# Designing an antibody Fv against an SHSP domain

The antibody covered a mixed surface on a small heat shock protein (SHSP) domain-containing protein from unclassified Acidobacteriota. Strands offered a hydrophobic patch of leucine, valine, alanine and cysteine alongside acidic side chains, with helical segments and loops around them.

Target sequence: MTVKGESLRELVQIQRKMNQLFEEMLQPDRPRPASPEYTWVPAADVFEDAESFFVELELPGIQLSDVELACEDNILRVLGERKPLMELTRQSVQRMERYLGPFGREFSFPEALDATRVEARLQDGVLFVKIPKRQSQTLRVK

Starting Fv: VH: EVQLVESGGGLVKPGGSLKLSCAASGFQFNLKRMSWVRQSPEKRLEWVATIVAISGSTYYPDSVKGRFTISRDNAKNTLYLQMSSLRSDDTAIYYCTRLRGPSSAFDYWGQGTILTVSS VL: DIVVTQSPKFMSTSAGDRVSITCKARQDIDNYLNWYQQKPGQSPKLLIYRASNRHTGVPDRFTGSGSGTDFTLTISSVQSEDVADYFCQQYLDYPLTFGAGTKLELK

A model of the two together, with the target as the first chain:
């Protein structure tokens, strides 16, 4: 059983790599992982208003407990890991098209960010991140 | 330099309550998932609670679900664990921990605070 | 719950020896396994994440390997400062679970 499970895992990993290479061929301008630790990059849209930037990432099958944000100056990084939903050793793989494993995406903005007021929520497989712009003045009235 | 400092441990009778605190510094606390992990007198490690950074969603194993509540105050960079209906098998060192990004590894641990539940 | 089982429970060795500690999961957990070191009187610290990646500051003599159900932490040349308890931890699914630990001592 363990030998069969390991062989299936190797096949799944090969199929994942082939799917990633195929996607890169079809959309060569698609963002690549920022680090060798990450195996895939989620699709994202970025929006802006006068006070904030907004990022929406397609992350179906991921819980907020599996996501980390890092925010430094004008850069937001979204990190995480997508795990298989099915136990691999109990099922024969017929097709594997979903990207699994660690992911990371980095967004560079034209302005400095306020990391202390970042907000995020996950709904219907989409991660929504609100990142307020850093204010040049922080005076407070008592 | 990442620092996590727990406080609030002590001696409590069975059925009692206690709230632990963890002061965090040296990182963007509001963006990090945080956890409590305990270690029994027999040195067994058990994950006790996790709180997601922004949404505040919480997760617990069955052994403490319904009795323990993890919470955080991002303005004070402080993590909490409210414990109630304490039992003798809750006796342990309680560690404040930070979760690493994609691997869900506990990459920084505090010094721990001791809870003893004894009649 | 995903059970992970460590062996041996106790190991006595000489400085400079190569030692291996195993962690076996009851089900396939791919590479979702971490290793921790806890020196006497100290808190645990992360050694290896995702089966084989050394955490920052961990000496090269510590190597993690394995996937699926069988994982190994290897110390290629044991030093006196490596006297500690070692724990594995799976993170494929909640609840996050730890092995029972392996105590390493020097003769």
């Amino acid at each position: 059983m363990t030998v069969k499970g390991e062989s299936l895992r190797e096949l799944v990993q090969i199929q994942r790599k082939m799917n990633q290479l195929f996607e890169e061929m079809l959309q060569p301008d698609r963002p690549r992982p920022a680090s060798p630790e990450y195996t895939w990059v989620p699709a994202a849209d970025v929006f802006e208003d006068a006070e904030s930037f907004f990022v929406e990432l397609e992350l179906p099958g991921i819980q907020l407990s599996d996501v980390e944000l890092a925010c430094e100056d004008n850069i937001l990084r979204v990190l995480g890991e997508r795990k298989p939903l099915m136990e691999l050793t109990r099922q024969s793989v017929q097709r594997m098209e979903r990207y699994l494993g660690p992911f990371g995406r980095e967004f560079s903005f034209p302005e400095a960010l306020d990391a202390t007021r970042v907000e995020a929520r996950l709904q219907d497989g989409v991660l929504f991140v609100k990142i307020p712009k850093r204010q040049s003045q922080t005076l407070r009235v008592k | 330099e990442v620092q996590l400092v727990e406080s609030g441990g002590g001696l409590v009778k069975p059925g009692g309550s206690l709230k632990l605190s963890c002061a965090a510094s040296g990182f963007q606390f509001n963006l990090k998932r945080m956890s409590w992990v305990r270690q029994s007198p027999e040195k067994r490690l058990e994950w006790v609670a996790t709180i997601v950074a922004i949404s505040g969603s919480t997760y617990y194993p069955d052994s403490v679900k319904g009795r323990f509540t993890i919470s955080r105050d991002n303005a004070k960079n402080t993590l909490y664990l409210q414990m109630s209906s304490l039992r003798s098998d809750d006796t342990a060192i309680y560690y404040c921990t930070r979760l690493r990004g994609p691997s869900s590894a506990f990459d920084y641990w505090g010094q721990g605070t001791i809870l003893t539940v004894s009649s | 719950d995903i059970v992970v089982t460590q062996s041996p429970k106790f190991m006595s060795t000489s400085a400079g020896d190569r030692v291996s500690i195993t962690c076996k999961a009851r089900q396939d957990i791919d590479n979702y396994l971490n290793w921790y070191q806890q020196k006497p009187g100290q808190s645990p610290k992360l050694l290896i994440y995702r089966a084989s990646n050394r955490h920052t500051g961990v000496p090269d003599r510590f190597t993690g390997s394995g996937s699926g159900t069988d994982f190994t932490l290897t110390i290629s040349s044991v030093q006196s400062e490596d006297v500690a308890d070692y724990f594995c931890q799976q993170y494929l699914d909640y609840p996050l679970t730890f092995g029972a630990g392996t105590k390493l001592e020097l003769k």

The structures here were modeled, and every effect on binding is a prediction drawn from them, not a measurement. HC and LC mark the antibody's heavy and light chains, each numbered sequentially.

At the start, HC Leu31 and HC Ile54 rested on the hydrophobic patch around target Leu69 and Val118, while HC Lys32 paired with target Glu68. CDR-H3 reached target Glu37, Tyr38 and Gly80, and the light chain covered target Arg9, Glu81 and Lys83.

Design 1. Together, HC Leu31→Tyr, HC Ile54→Phe and HC Pro102→Ser made the Fv a poorer predicted binder than the starting design. The leucine in CDR-H1 and the isoleucine in CDR-H2 had shared target Leu69 and Val118, and the proline in CDR-H3 had lain against target Tyr38, Gly80 and Pro102. The variant could not be placed reliably. The aromatic rings may have crowded the patch, or serine may have loosened the loop, but no single change could be blamed. None was kept.

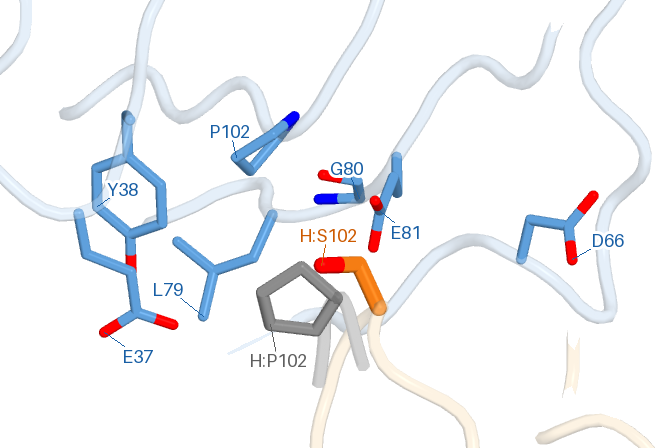
HC Pro102→Ser is overlaid on the earlier pose, with the old side chain gray, the new one orange and target residues, including Tyr38, Gly80 and Pro102, blue. These views use one predicted model apiece and draw its polar contacts as dashes; the text goes by what most predictions agree on, which may be fewer bonds.

Design 2. The LC Gln27→Lys change in CDR-L1 boosted predicted affinity over the starting design. Glutamine had only grazed target Glu87, whereas lysine formed a salt bridge with it. A long, positively charged side chain probably suited this acidic edge of the site. The change was carried forward.

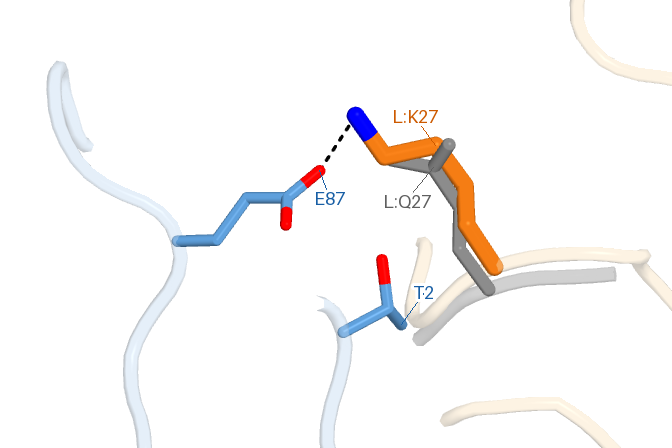
LC Gln27→Lys is shown with target Thr2 and Glu87.

Design 3. With HC Ile54→Leu, computed binding came out about equal to that of the best design so far. Isoleucine had touched target Leu69, Val118, Glu119 and Ala120. Leucine retained only Ala120, and HC Val52 lost its contact with target Leu64. The similar size and hydrophobicity may have made the swap tolerable, though the contacts did not explain why the losses cost so little. Isoleucine stayed.

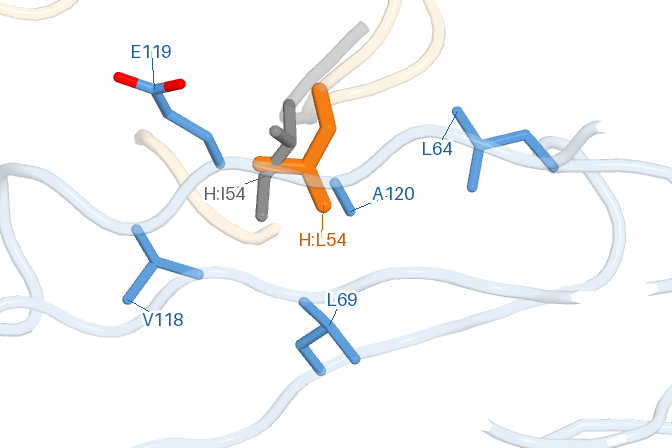
HC Ile54→Leu is shown among target Leu64, Leu69, Val118 and Ala120.

Design 4. Following HC Tyr59→Phe, LC Tyr32→Met and LC Tyr94→Phe, the target was expected to be bound about as well as by the best design so far. Both phenylalanines leaned on target Ser65 as the tyrosines had, suggesting that those hydroxyls mattered little. The methionine in CDR-L1 kept contact with target Glu81 and Lys83 but not Pro84. The LC Lys27 salt bridge also disappeared, as did the packing of LC Tyr91 against target Lys83. The changes were not adopted.

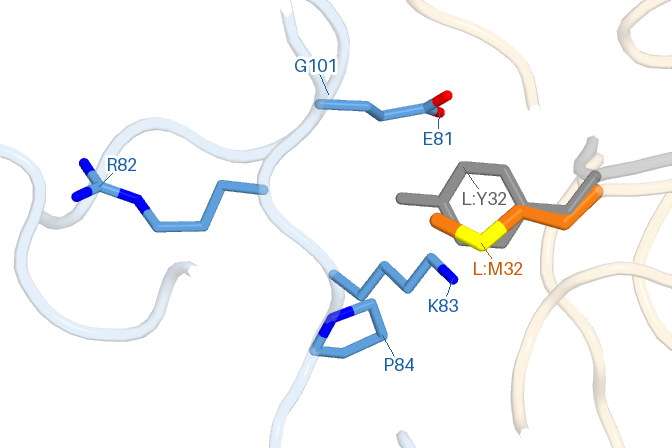
LC Tyr32→Met is shown beside target Glu81, Lys83 and Pro84.

Design 5. Relative to the best design so far, HC Ile54→Leu, HC Gly101→Tyr and HC Ala105→Ser made the Fv a far better predicted binder. In CDR-H3, glycine had scarcely reached target Glu68. Tyrosine lay across target Asp66, Glu68 and Gly80 and hydrogen-bonded to the Asp66 backbone. HC Leu54 kept target Leu69 and Ala120 while trading Val118 and Glu119 for Leu64 and Val67. HC position 105 made no lasting contact before or after. Among the neighbors, HC Arg33 gained a hydrogen bond to the backbone of target Val67 and HC Ser55 met target Leu64, while HC Lys32 stopped packing against target Glu68. Since leucine alone had been neutral, the tyrosine filling unused space was a plausible source of the gain, but it was never tested alone. All three changes were carried forward.

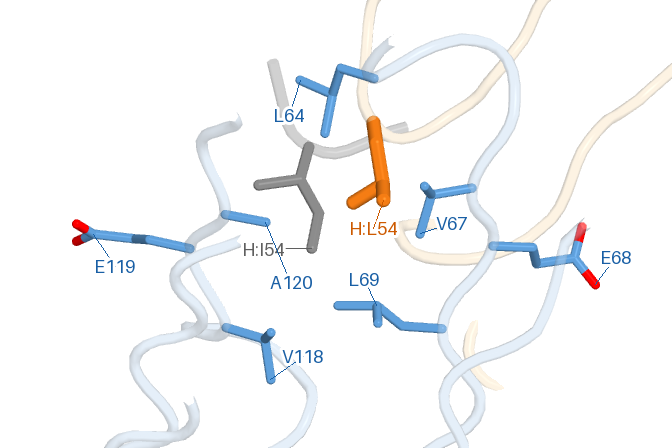
HC Ile54→Leu is shown with target Leu64, Val67, Leu69 and Ala120.

Design 6. The HC Pro102→Ala change severely compromised predicted affinity compared with the best design so far. Proline had sat against target Gly80, and with alanine no trustworthy bound arrangement emerged. Proline's ring both restricts the backbone and offers a compact nonpolar surface, so it may have held CDR-H3 in a shape that fitted the strand. It was retained.

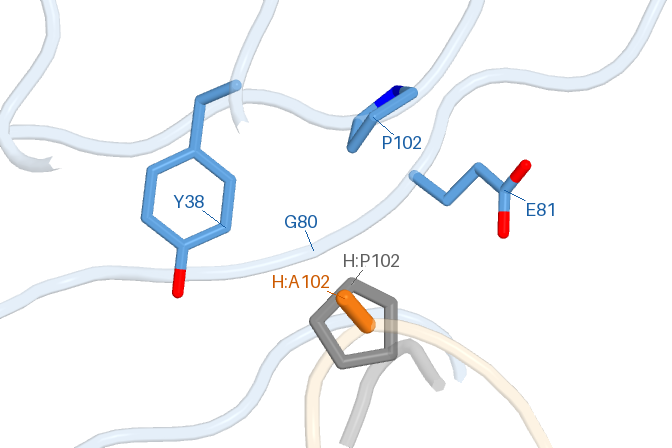
HC Pro102→Ala is shown near target Tyr38, Gly80 and Pro102.

Design 7. With HC Ser104→Thr, modeled binding came out stronger than for the best design so far. Neither residue at this CDR-H3 position touched the target consistently, but HC Lys32 regained its packing against target Glu68. The benefit was presumably indirect, perhaps because threonine's branched side chain steadied the loop. The change was carried forward.

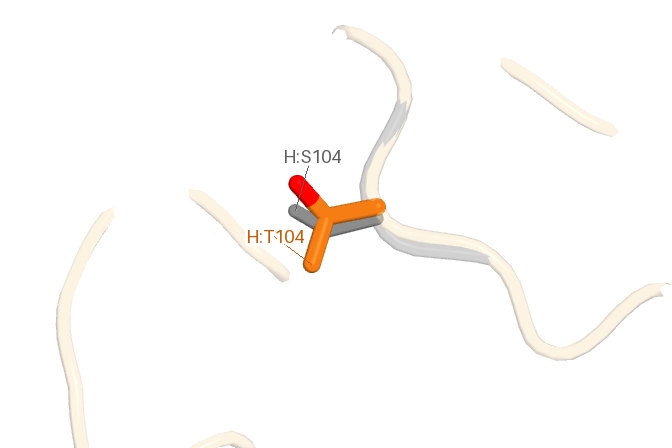
HC Ser104→Thr is shown with the earlier antibody overlaid on the new pose.

Design 8. Following HC Leu31→Arg, the target was predicted to be bound far worse than by the best design so far. Leucine had covered target Leu69, Ala70 and Cys71, and the arginine variant found no dependable placement. A long, charged side chain was probably hard to accommodate on this nonpolar stretch of strand. The change was dropped.

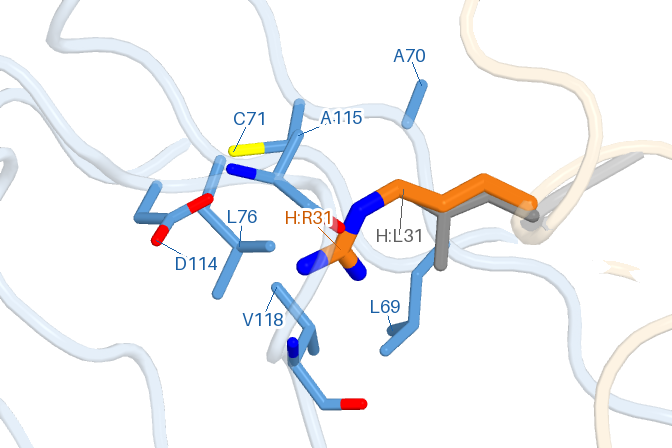
HC Leu31→Arg is overlaid on the earlier pose beside target Leu69, Ala70, Cys71 and Val118.

Design 9. Relative to the best design so far, HC Leu31→Gly made the Fv a much poorer predicted binder. In place of leucine's packing along target Leu69 to Cys71, glycine merely brushed Glu68 and Leu69. HC Lys32 lost its packing against target Glu68, and HC Arg33 its hydrogen bond to target Val67. A new hydrogen bond from the LC Tyr91 backbone to target Lys83 did not compensate. Both removing the side chain and charging it had been costly, suggesting that its hydrophobic bulk mattered. Leucine stayed.

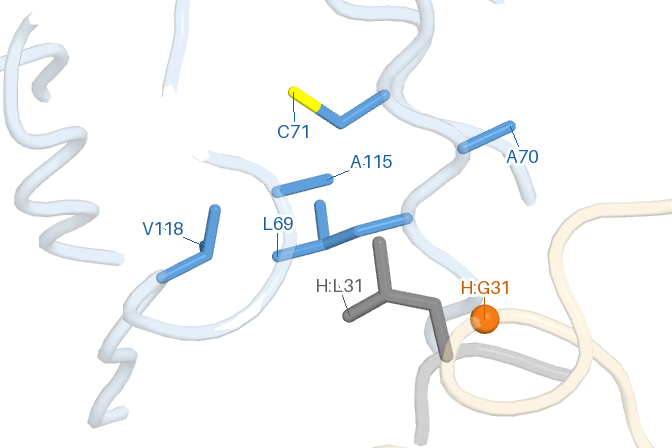
HC Leu31→Gly is shown with target Leu69, Ala70 and Cys71.

Design 10. The HC Gln28→Ser change in CDR-H1 left predicted affinity about level with the best design so far. Glutamine had rested against target Ala115, while the shorter serine only skimmed it and Cys71. HC Leu31 exchanged contact with target Ala70 for Val118. The glutamine's contact thus seemed dispensable, but the change brought no gain and was not kept.

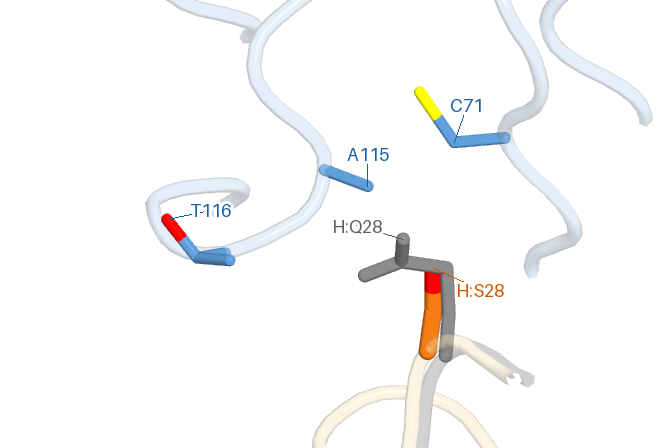
HC Gln28→Ser is shown near target Cys71, Ala115 and Thr116.

Design 11. With HC Gln28→Asn, HC Leu54→Ile and HC Tyr101→Phe, computed binding came out weaker than for the best design so far. Asparagine replaced the contact with target Ala115 by a hydrogen bond to the Cys71 backbone, and HC Tyr59 gained one to target Ser65. Isoleucine, however, lost target Glu68 and Ala120. Phenylalanine preserved the ring's packing and added target Val67 but, lacking a hydroxyl, gave up the bond to the Asp66 backbone. The losses may have outweighed the gains, though their shares could not be separated. The set was discarded.

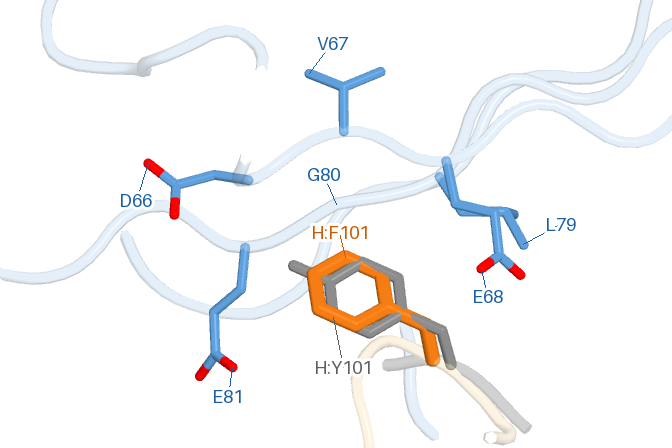
HC Tyr101→Phe is shown against target Asp66, Val67, Glu68 and Gly80.

Design 12. Following HC Ser57→Leu in CDR-H2, the target was expected to be bound less well than by the best design so far. Both residues made only glancing contact with target Ser65, so the contacts did not explain the decline. Serine was retained.

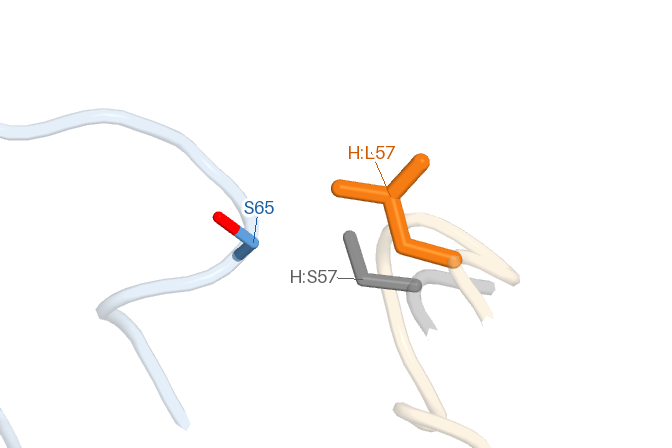
HC Ser57→Leu is shown beside target Ser65.

Design 13. Compared with the best design so far, LC Leu92→Phe made the Fv a roughly equivalent predicted binder. The backbone of this CDR-L3 leucine had hydrogen-bonded to target Lys83, which phenylalanine hardly reached. That bond apparently contributed little. The change was not adopted.

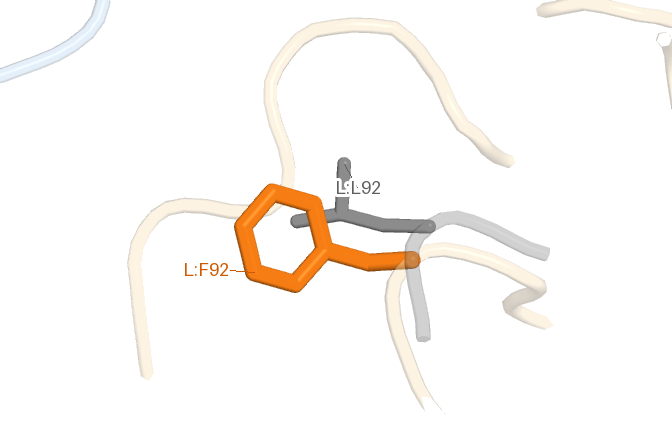
LC Leu92→Phe is shown with no target residue close enough to draw.

Design 14. The HC Leu54→Asp change sharply reduced predicted affinity from that of the best design so far. Leucine had nestled among target Leu64, Val67, Glu68, Leu69 and Ala120, and the aspartate variant yielded no reliable complex. Burying a carboxylate among nonpolar groups is costly, and nearby target Glu68 may have added repulsion. The change was dropped.

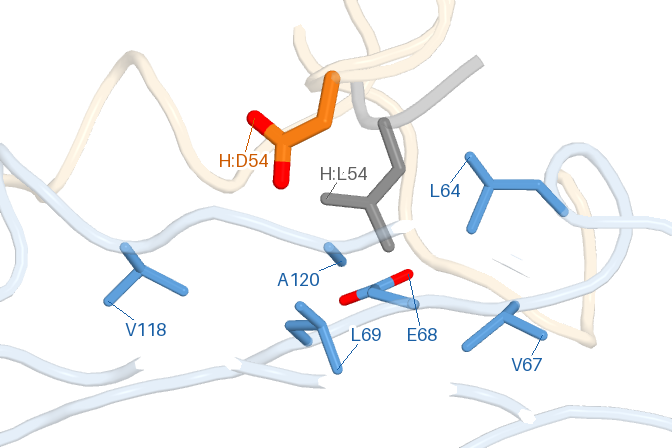
HC Leu54→Asp is shown among target Leu64, Val67, Glu68, Leu69 and Ala120.

Design 15. With LC Asp93→Ser, modeled binding came out about equal to that of the best design so far. Neither side chain at this CDR-L3 position held a contact with the target, which probably explained why removing the charge mattered little. Aspartate stayed.

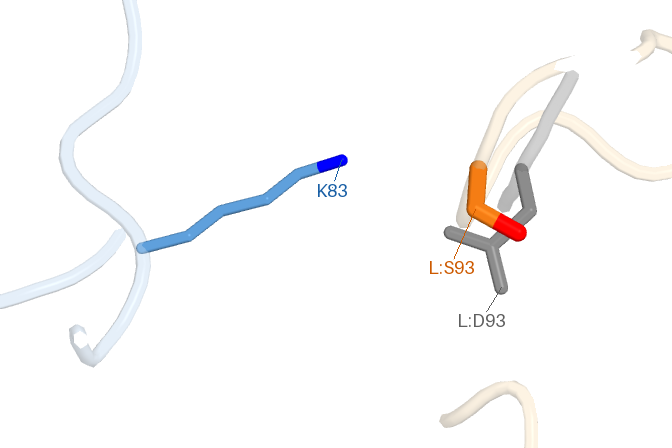
LC Asp93→Ser is shown with target Lys83.

Design 16. Following HC Leu54→Tyr, the target was predicted to be bound much more weakly than by the best design so far. Tyrosine still touched target Leu64 and Leu69 but lost Val67, Glu68 and Ala120, and the antibody moved on the target. HC Lys32 lost its packing against target Glu68, LC Asp30 its salt bridge with target Arg9, and LC Leu92 its hydrogen bond to target Lys83. The ring was probably too large for the space, disturbing even distant contacts. Leucine was retained.

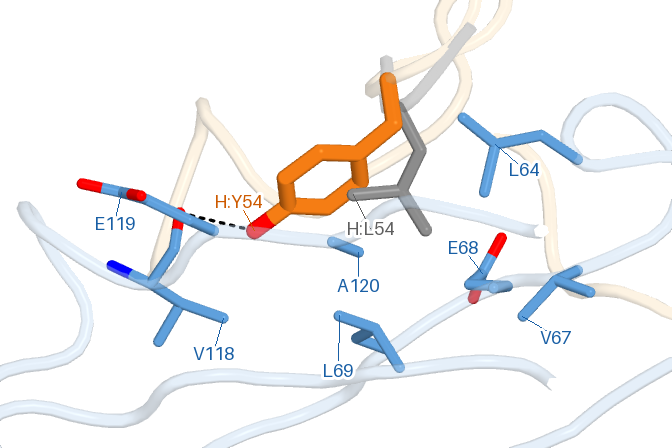
HC Leu54→Tyr is shown with target Leu64, Val67, Leu69 and Ala120.

Design 17. The HC Ser55→Phe change in CDR-H2 greatly compromised predicted affinity relative to the best design so far. Serine had fitted against target Leu64 and Ser65, whereas the variant's position on the target was uncertain. There was probably too little room for a phenyl ring beside this helical turn. The change was not kept.

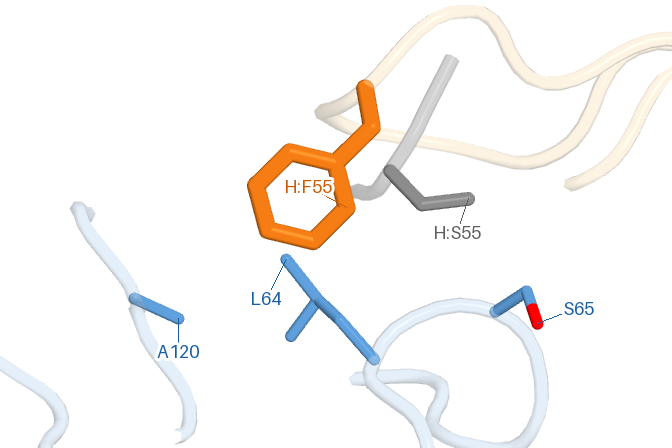
HC Ser55→Phe is overlaid on the earlier pose near target Leu64, Ser65 and Ala120.

Design 7 was the best overall, with a confidently modeled interface and far better predicted binding than the start. It carried LC Gln27→Lys, HC Ile54→Leu, HC Gly101→Tyr, HC Ser104→Thr and HC Ala105→Ser.

Final Fv: VH: EVQLVESGGGLVKPGGSLKLSCAASGFQFNLKRMSWVRQSPEKRLEWVATIVALSGSTYYPDSVKGRFTISRDNAKNTLYLQMSSLRSDDTAIYYCTRLRYPSTSFDYWGQGTILTVSS VL: DIVVTQSPKFMSTSAGDRVSITCKARKDIDNYLNWYQQKPGQSPKLLIYRASNRHTGVPDRFTGSGSGTDFTLTISSVQSEDVADYFCQQYLDYPLTFGAGTKLELK

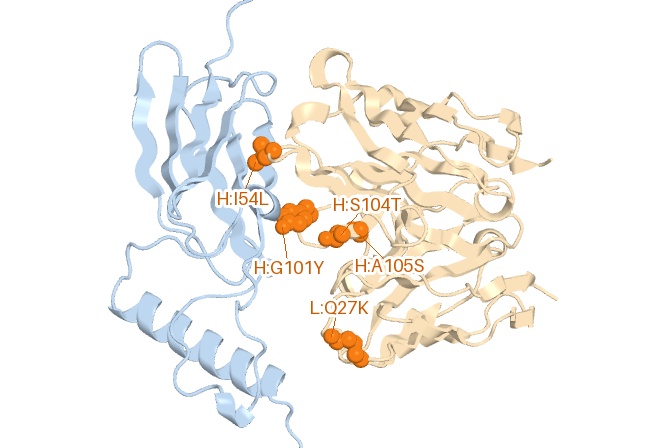
The final complex is shown with the target pale blue, the antibody pale orange and the side chains that differ from the start as orange spheres.

The predictions favored a heavy chain fitted closely along target Leu64 to Cys71, with medium-sized aliphatic side chains on the hydrophobic patch: leucine at HC 31, and leucine or possibly isoleucine at HC 54. In CDR-H3 they favored proline at HC 102, threonine at HC 104 and, on evidence from combined changes only, a tyrosine at HC 101 that reached the backbone of target Asp66. Serine was preferred at HC 55 and HC 57 over the larger hydrophobic residues tried.

Complementary charges surrounded this core, although these positions were never varied. HC Lys32 and HC Arg33 faced target Glu68, HC Arg100 and LC Arg50 faced target Glu37, and LC Asp28 and LC Asp30 faced target Arg9. Lysine at LC 27 helped when introduced, but its salt bridge was not among the final contacts. HC 28, LC 92 and LC 93 tolerated the substitutions tried. Above all, the predictions favored avoiding charge at HC 31 or HC 54, loss of the side chain at HC 31, aromatic bulk at HC 54 or HC 55, and replacement of HC Pro102.